# Changing a minibinder against a Helicobacter tRNA ligase domain

The target is a His/Gly/Thr/Pro-type tRNA ligase C-terminal domain-containing protein from Helicobacter.

Target sequence: NMNIFEVVIIISNIKDSAQSEYARQIYEKLKQEGIDVLLDERDERFGAKMKDFELLGFNHALIVGKGLNEGKIEFIKREGLERQEMPSADKDVLVAQILESIK

Starting binder: GKSIPELVIEFLENMHKMSEKEIIKRQQEVMLQIKQKGKKMSLKEKEKIKKEIETIIEEYIKKRPELKKYKSALLFLPYVVMSASGNSINPNQ

In silico complex, binder last:
Amino acid sequence: NMNIFEVVIIISNIKDSAQSEYARQIYEKLKQEGIDVLLDERDERFGAKMKDFELLGFNHALIVGKGLNEGKIEFIKREGLERQEMPSADKDVLVAQILESIK
Amino acid sequence: GKSIPELVIEFLENMHKMSEKEIIKRQQEVMLQIKQKGKKMSLKEKEKIKKEIETIIEEYIKKRPELKKYKSALLFLPYVVMSASGNSINPNQ
């Protein structure tokens, strides 16, 4: 299985500047860790982005959405259909949790 | 080797012969090749190729309307070009 992006970051609403800015910051931090990451900032509906994630066979998604207002980010592991909420307040803690989860 | 536009054209021309599982696998292979080739490109070259891929995809969807359901997914291909980084670190090399 040739997954060229280890994590796909999906911005739920790209017009929400808090979501977009946070997602970009995590994107840069994951890149700094040497992770092949794709930031899906297309102006598409969230459902269409999720369908593309599944169709293209990506294994891990980080969803930056309304839960950010409550300090939460959703992480999805496509294999096994696993979903978990991760705390968003400390970006270094979040990145460490993502790195452990993609192993 | 084939150029990025040639890889995309070959993929699009052959999609009608593929099951959905085959399309997924082949697109991942094409994306990998684009990423590898894109690492060696300047930003200006990447922007030119991105626009060319977008044009190619739109032209093929017009010729083959059944591809329209894949349009959103196919438009990942130009984003892979822009996401390619010459700063990638390979810890296992």
């Amino acid at each position: 299985n040739m997954n060229i992006f280890e994590v796909v970051i999906i911005i739920s609403n790209i017009k929400d500047s808090a979501q977009s800015e946070y997602a970009r910051q995590i994107y840069e931090k994951l890149k700094q860790e040497g992770i092949d990451v794709l930031l899906d900032e297309r102006d598409e509906r969230f459902g269409a982005k999720m369908k593309d994630f599944e169709l293209l066979g990506f294994n891990h998604a980080l969803i930056v959405g309304k839960g950010l207002n409550e300090g939460k980010i959703e992480f999805i592991k496509r294999e096994g259909l696993e979903r978990q909420e991760m705390p968003s307040a400390d970006k270094d803690v979040l990145v460490a949790q993502i790195l452990e989860s993609i192993k | 080797g084939k150029s990025i536009p040639e890889l995309v054209i070959e993929f699009l021309e052959n999609m009608h012969k593929m099951s959905e599982k085959e399309i997924i696998k082949r697109q991942q292979e094409v994306m990998l090749q684009i990423k590898q080739k894109g690492k060696k490109m300047s930003l200006k070259e990447k922007e030119k190729i991105k626009k060319e891929i977008e044009t190619i995809i739109e032209e093929y969807i017009k010729k083959r309307p059944e591809l329209k359901k894949y349009k959103s997914a196919l438009l990942f291909l130009p984003y892979v070009v822009m996401s390619a980084s010459g700063n990638s670190i390979n810890p296992n090399q």

All structures and binding outcomes here are computed predictions, not laboratory measurements.

## Phe76Asp

Problem: What happens when Phe76Asp puts an acid in the binder's fourth helix?

Solution: The candidate greatly underperforms the start in silico. Phe76 rests against target Leu38, Asp40, Arg42, Leu56 and Phe58, whereas the aspartate version cannot be placed reliably. A negative charge probably suits neither the nonpolar residues nor Asp40.

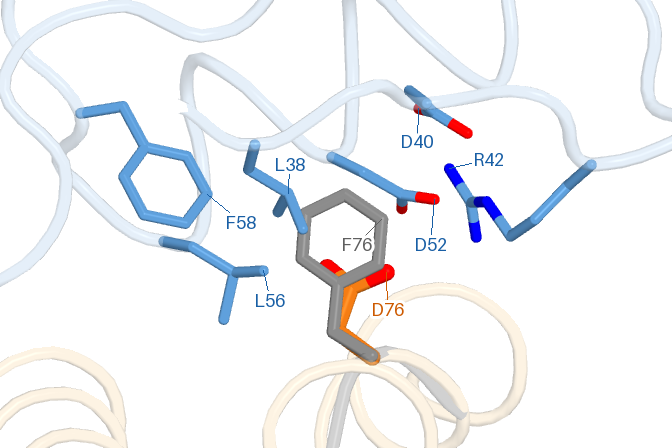
Phe76Asp is overlaid on the earlier pose near target Leu38, Asp40 and Phe58, with the old side chain gray, the new orange and target residues blue. The close-ups each come from a single predicted structure, whose polar contacts are dashed; the description keeps to bonds found in a majority of the models.

## Val80Phe

Problem: How does Val80Phe, a larger side chain one turn along, compare with the start?

Solution: It is about as likely to bind, by the model, so the start remains the running best. Binder residue 80 trades target Ile4 for Phe5 and Leu38. Hydrogen bonds form to target Tyr27 and Glu41 while others to Gly57 and Arg42 disappear, perhaps balancing out.

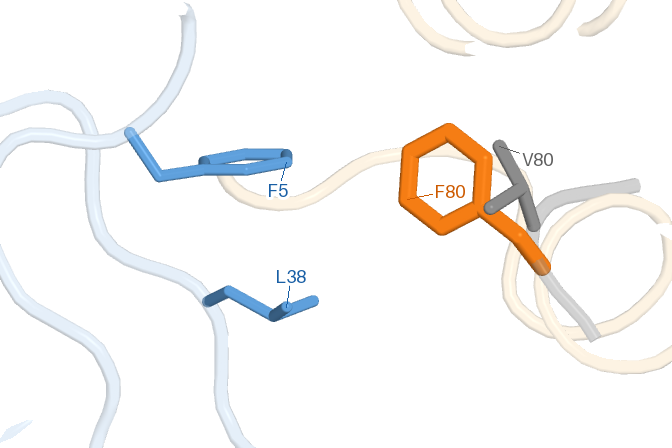
Val80Phe appears beside target Phe5 and Leu38, with the old binder overlaid on the new pose.

## Ser72Gly

Problem: Ser72Gly removes a side chain from the fourth helix. What follows?

Solution: This candidate far outperforms the start in silico and becomes the running best. The serine side chain's hydrogen bonds to target Arg42 and Asp52 vanish, leaving the backbone bond to Arg42. These contacts do not explain the gain.

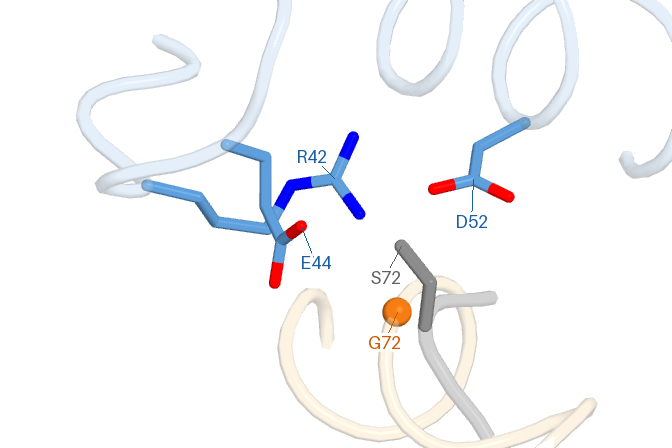
Ser72Gly is shown with target Arg42, Glu44 and Asp52.

## Lys35Leu

Problem: What does Lys35Leu, in the binder's second helix, do?

Solution: It makes binding much less likely, by the model. Lys35 forms a salt bridge with target Asp36, hydrogen-bonds to the Ile4 backbone and lies against Phe5. Leucine keeps only the Phe5 contact, suggesting that the charged tip matters.

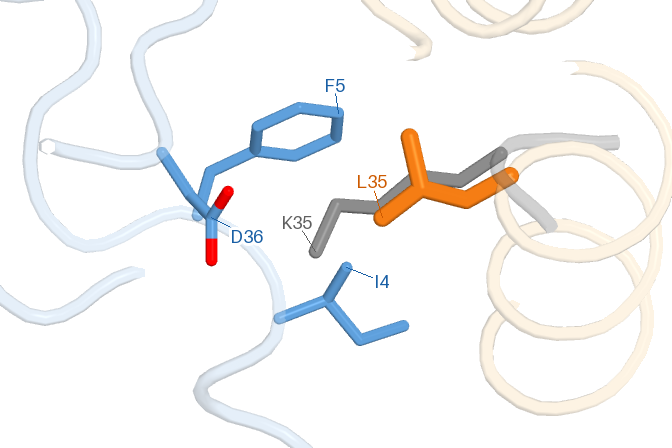
Lys35Leu is shown with target Ile4, Phe5 and Asp36.

## Phe76Trp

Problem: How does the larger ring of Phe76Trp fare?

Solution: It underperforms the running best in silico. Tryptophan keeps phenylalanine's partners, adds target Val8 and Phe53, and hydrogen-bonds to Asp40, but binder Lys35 stops packing against target Ile4. The extra bulk may disturb the fit nearby.

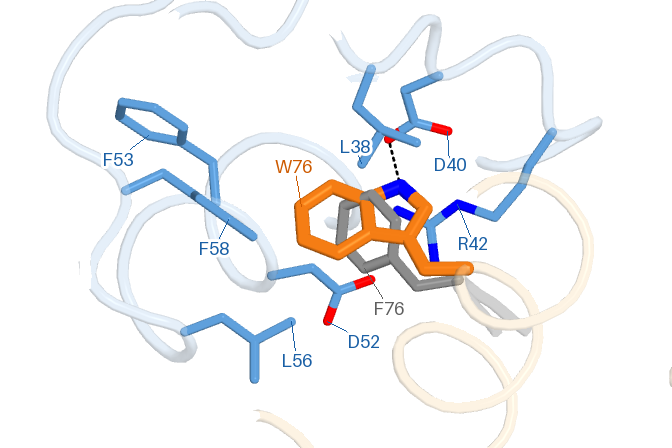
Phe76Trp sits among target Leu38, Asp40, Phe53 and Phe58.

## Glu20Leu and Ser83Leu

Problem: What comes of pairing Glu20Leu in the second helix with Ser83Leu in the fourth?

Solution: By the model, the candidate is less likely to bind. Binder residue 20 only grazes target Leu55 either way. Ser83 touches target Phe5 and Leu38 and hydrogen-bonds to the Leu39 backbone, while leucine merely brushes Leu38. Losing the hydroxyl is a plausible cause, but neither change is tested alone.

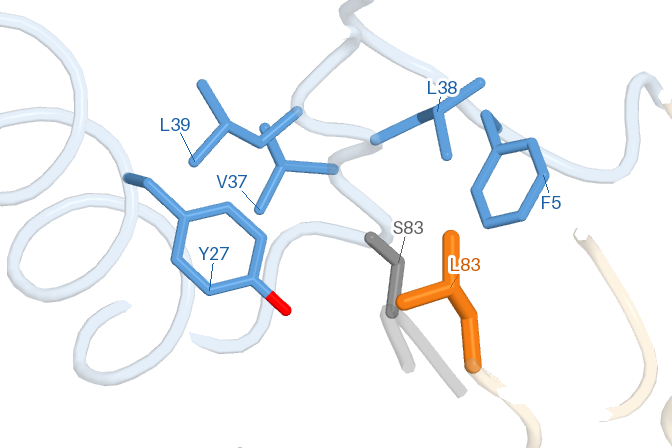
Ser83Leu is drawn with target Phe5, Leu38 and Leu39.

## Ile24Gln

Problem: Ile24Gln makes a second-helix position polar. What is the result?

Solution: The candidate underperforms in silico. Isoleucine leans on target Leu55, whereas glutamine hydrogen-bonds to the Glu54 and Leu55 backbone and touches Leu56 and Gly57. Binder Gln28 gains contacts too. The new bonds may not repay the cost of taking an amide out of water.

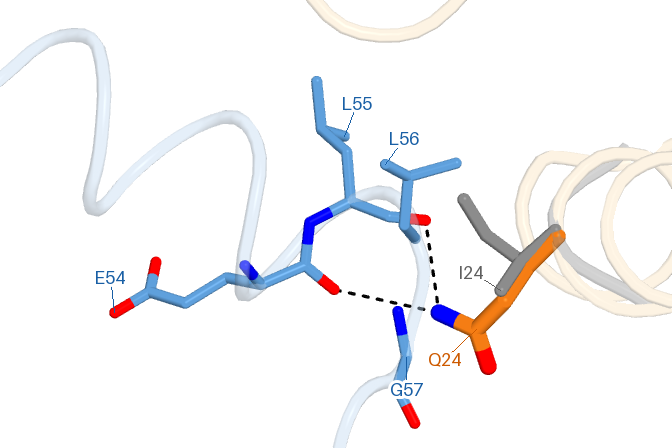
Ile24Gln appears near target Glu54, Leu55 and Leu56, with the old binder overlaid on the new pose.

## Met31Leu and Gly72Lys

Problem: How do Met31Leu, in the second helix, and Gly72Lys fare together?

Solution: They underperform by a wide margin in silico, and no reliable complex emerges. In the running best, Met31 lies against target Ile4 and Phe58, and the Gly72 backbone bonds to target Arg42. Branched leucine might fit poorly, or lysine might repel the arginine; the effects cannot be separated.

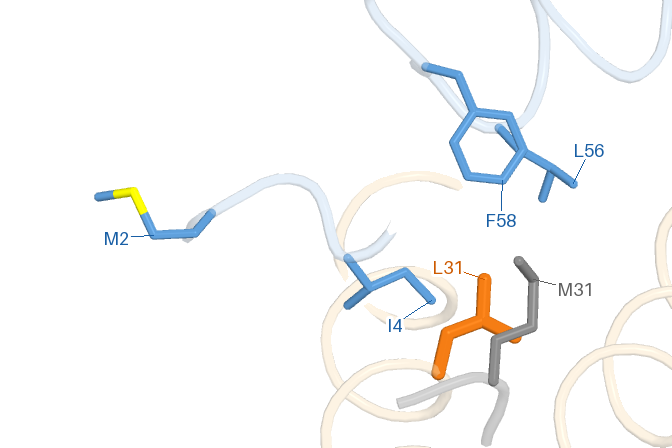
Met31Leu is shown with target Met2, Ile4, Leu56 and Phe58.

## Val80Ile

Problem: Val80Ile adds a single carbon. What is its effect?

Solution: The candidate is far less likely to bind, by the model. Valine touches target Phe5 in the running best, and isoleucine reaches Leu38 as well. The contacts do not explain the drop, especially as the start tolerates phenylalanine.

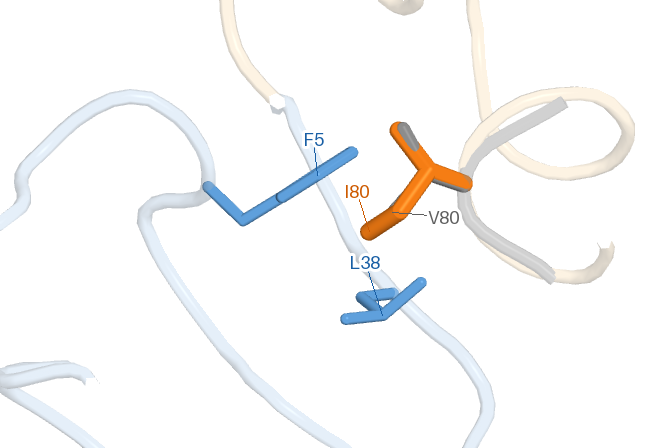
Val80Ile lies beside target Phe5 and Leu38.

## Ile89Asn

Problem: What happens with Ile89Asn, in a loop near the binder's C-terminus?

Solution: It outperforms the running best in silico and is carried forward with Ser72Gly. Neither residue holds a lasting contact with the target, so the interface offers no explanation. Polar asparagine may simply suit a loop in water.

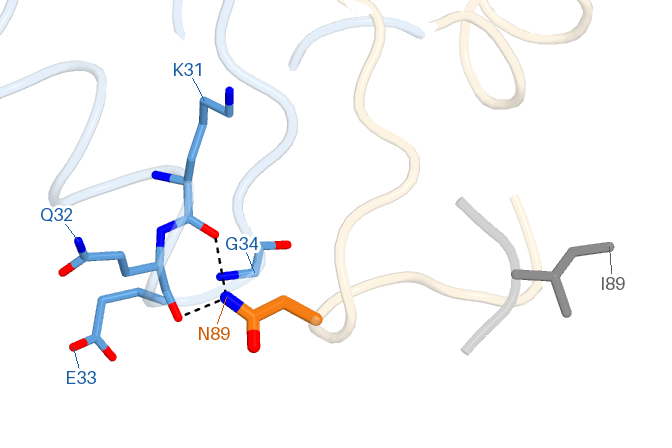
Ile89Asn is drawn with target Lys31 and Gln32, with the old binder overlaid on the new pose.

## Gln28Met

Problem: How does Gln28Met, in the second helix, compare?

Solution: Binding becomes less likely, by the model. Glutamine touches target Met2 and hydrogen-bonds to the Leu56 backbone. Methionine instead settles against target Ile4 and Leu56, while binder Met31 loses target Phe58. The amide may help hold this helix in place.

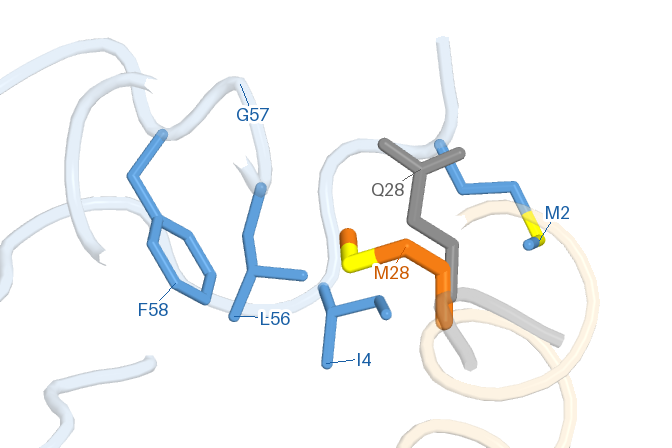
Gln28Met is shown with target Met2, Ile4, Leu56 and Phe58.

## Val80Phe with Gly72 and Asn89 in place

Problem: What does Val80Phe do now that the binder carries Ser72Gly and Ile89Asn?

Solution: It greatly underperforms in silico. Residue 80 still meets target Phe5, but the binder shifts. Its Pro91 and Asn92 reach target Tyr27 and Leu39, while its Ile24 leaves Leu55 and its Lys35 loses Phe5 and the Ile4 hydrogen bond. A change's effect apparently depends on the surrounding sequence.

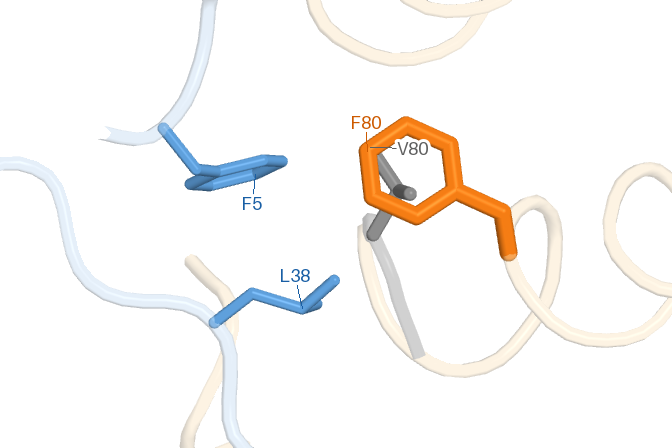
Val80Phe is shown with target Phe5 and Leu38.

## Tyr79Phe

Problem: Tyr79Phe removes a hydroxyl from the fourth helix. What follows?

Solution: The candidate underperforms the running best in silico. Both rings rest on target Glu41 and Arg42, so the contacts leave this unexplained, though a hydroxyl may suit such charged neighbors.

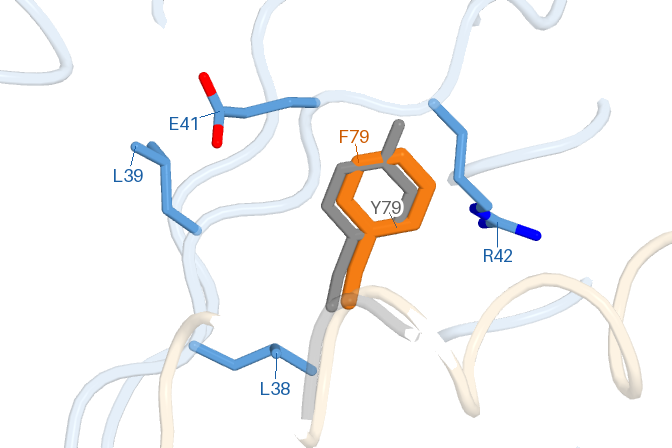
Tyr79Phe appears near target Glu41 and Arg42.

## Tyr79Trp

Problem: What about Tyr79Trp at the same position?

Solution: By the model, it is much less likely to bind than the running best. The target partners remain Glu41 and Arg42. The double ring may fit awkwardly, but the contacts do not show why.

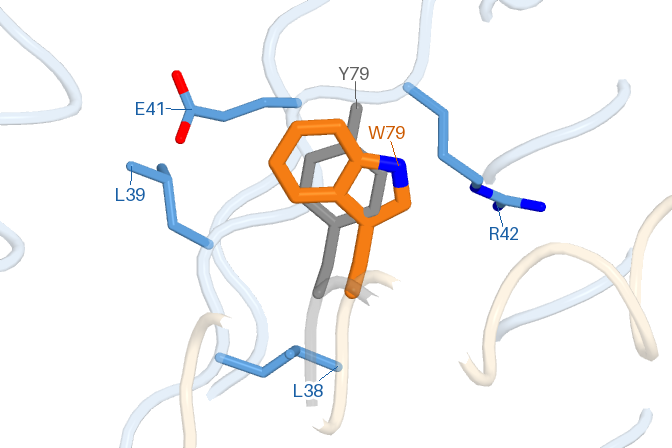
Tyr79Trp is drawn with target Leu38, Leu39, Glu41 and Arg42.

## Gln28Met and Met82Ile

Problem: How does Gln28Met fare alongside Met82Ile in the fourth helix?

Solution: The pair underperforms in silico. Binder residue 28 again exchanges its hydrogen bond for packing against target Ile4 and Leu56, while residue 82 only skims target Tyr27 either way. The result resembles Gln28Met alone, with no sign of rescue.

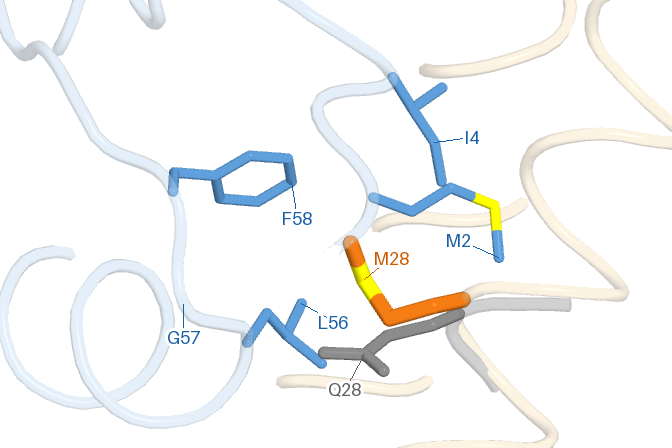
Gln28Met sits among target Met2, Ile4 and Leu56.

## Gly72Ser and Phe76Ile

Problem: What happens when Gly72Ser accompanies Phe76Ile?

Solution: The candidate outperforms the running best in silico, and both changes are kept. Serine regains its hydrogen bonds to target Arg42 and Asp52. Isoleucine touches those same residues but gives up Leu38, Asp40, Leu56 and Phe58, while binder Met31 gains target Leu56. Since glycine does far better with Phe76, the two positions may be coupled, and neither change earns the credit alone.

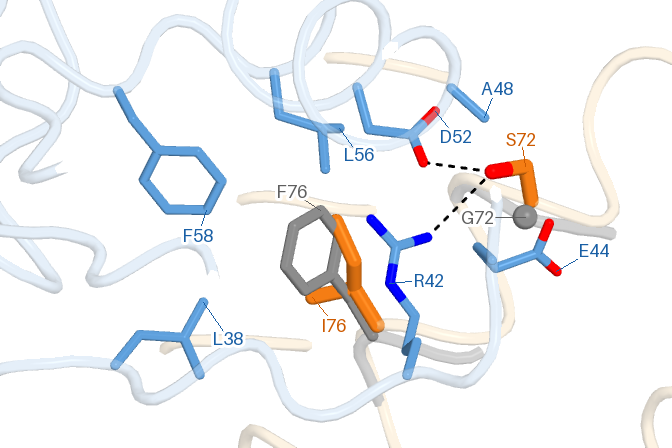
Phe76Ile and Gly72Ser are shown with target Arg42, Asp52 and Leu56.

## Tyr79Ile and Ser83Val

Problem: Tyr79Ile and Ser83Val introduce branched, nonpolar side chains. How do they compare?

Solution: Together they make binding less likely, by the model. Binder residue 79 keeps target Arg42 and trades Glu41 for Leu38 and Asp40, and binder Ile76 gains target Leu56. Residue 83 keeps target Phe5 and Tyr27 but loses Leu38 and the Leu39 backbone bond. That bond may matter, though either change could be responsible.

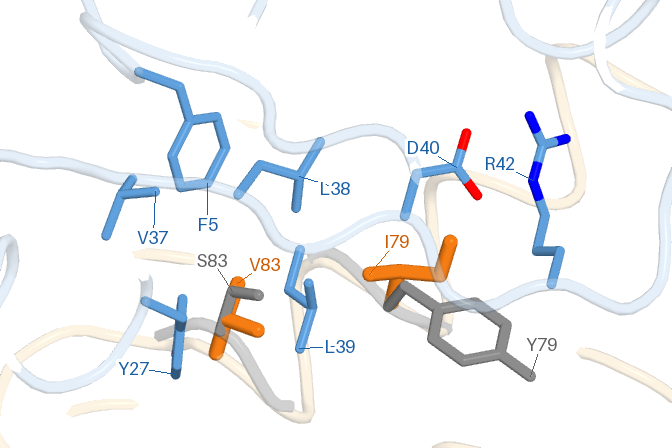
Ser83Val and Tyr79Ile appear with target Phe5, Tyr27, Leu39 and Arg42.

## The overall best

The best candidate differs from the start by Phe76Ile and Ile89Asn, with serine back at position 72. It far outperforms the start in silico, and its interface is predicted with confidence.

Final binder: GKSIPELVIEFLENMHKMSEKEIIKRQQEVMLQIKQKGKKMSLKEKEKIKKEIETIIEEYIKKRPELKKYKSALLILPYVVMSASGNSNNPNQ

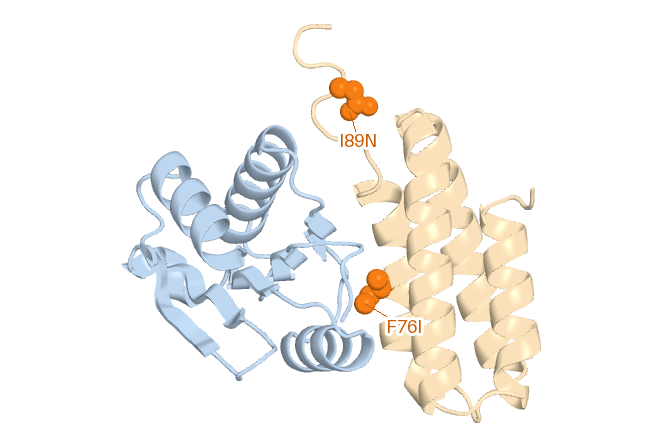
The final complex shows the target in pale blue and the binder in pale orange, with Phe76Ile and Ile89Asn as orange spheres.

## What this target wants from a binder

On the binder's second helix, the predictions favor nonpolar packing combined with polar anchors. Ile24 covers target Leu55, Met31 meets target Ile4, Leu56 and Phe58, and Gln27 and Leu32 add contacts to target Leu56 and Ile4. The anchors are an amide at 28 for the target's Leu56 backbone and a lysine at 35 for its Asp36 and Ile4 backbone.

On the fourth helix, they favor Ser72 paired with Ile76 against target Arg42 and Asp52, or glycine at 72 when 76 is phenylalanine. They also prefer tyrosine at 79 over target Glu41 and Arg42, and valine at 80 beside target Phe5. Serine at 83, bonded to the target's Leu39 backbone, is supported only by paired changes. In the loop, asparagine is preferred to isoleucine at 89.

The predictions argue against aspartate or tryptophan at 76, other rings at 79, larger residues at 80 once Gly72 is present, glutamine at 24, and nonpolar replacements at 28 or 35. Extra contacts alone are a poor guide to predicted binding.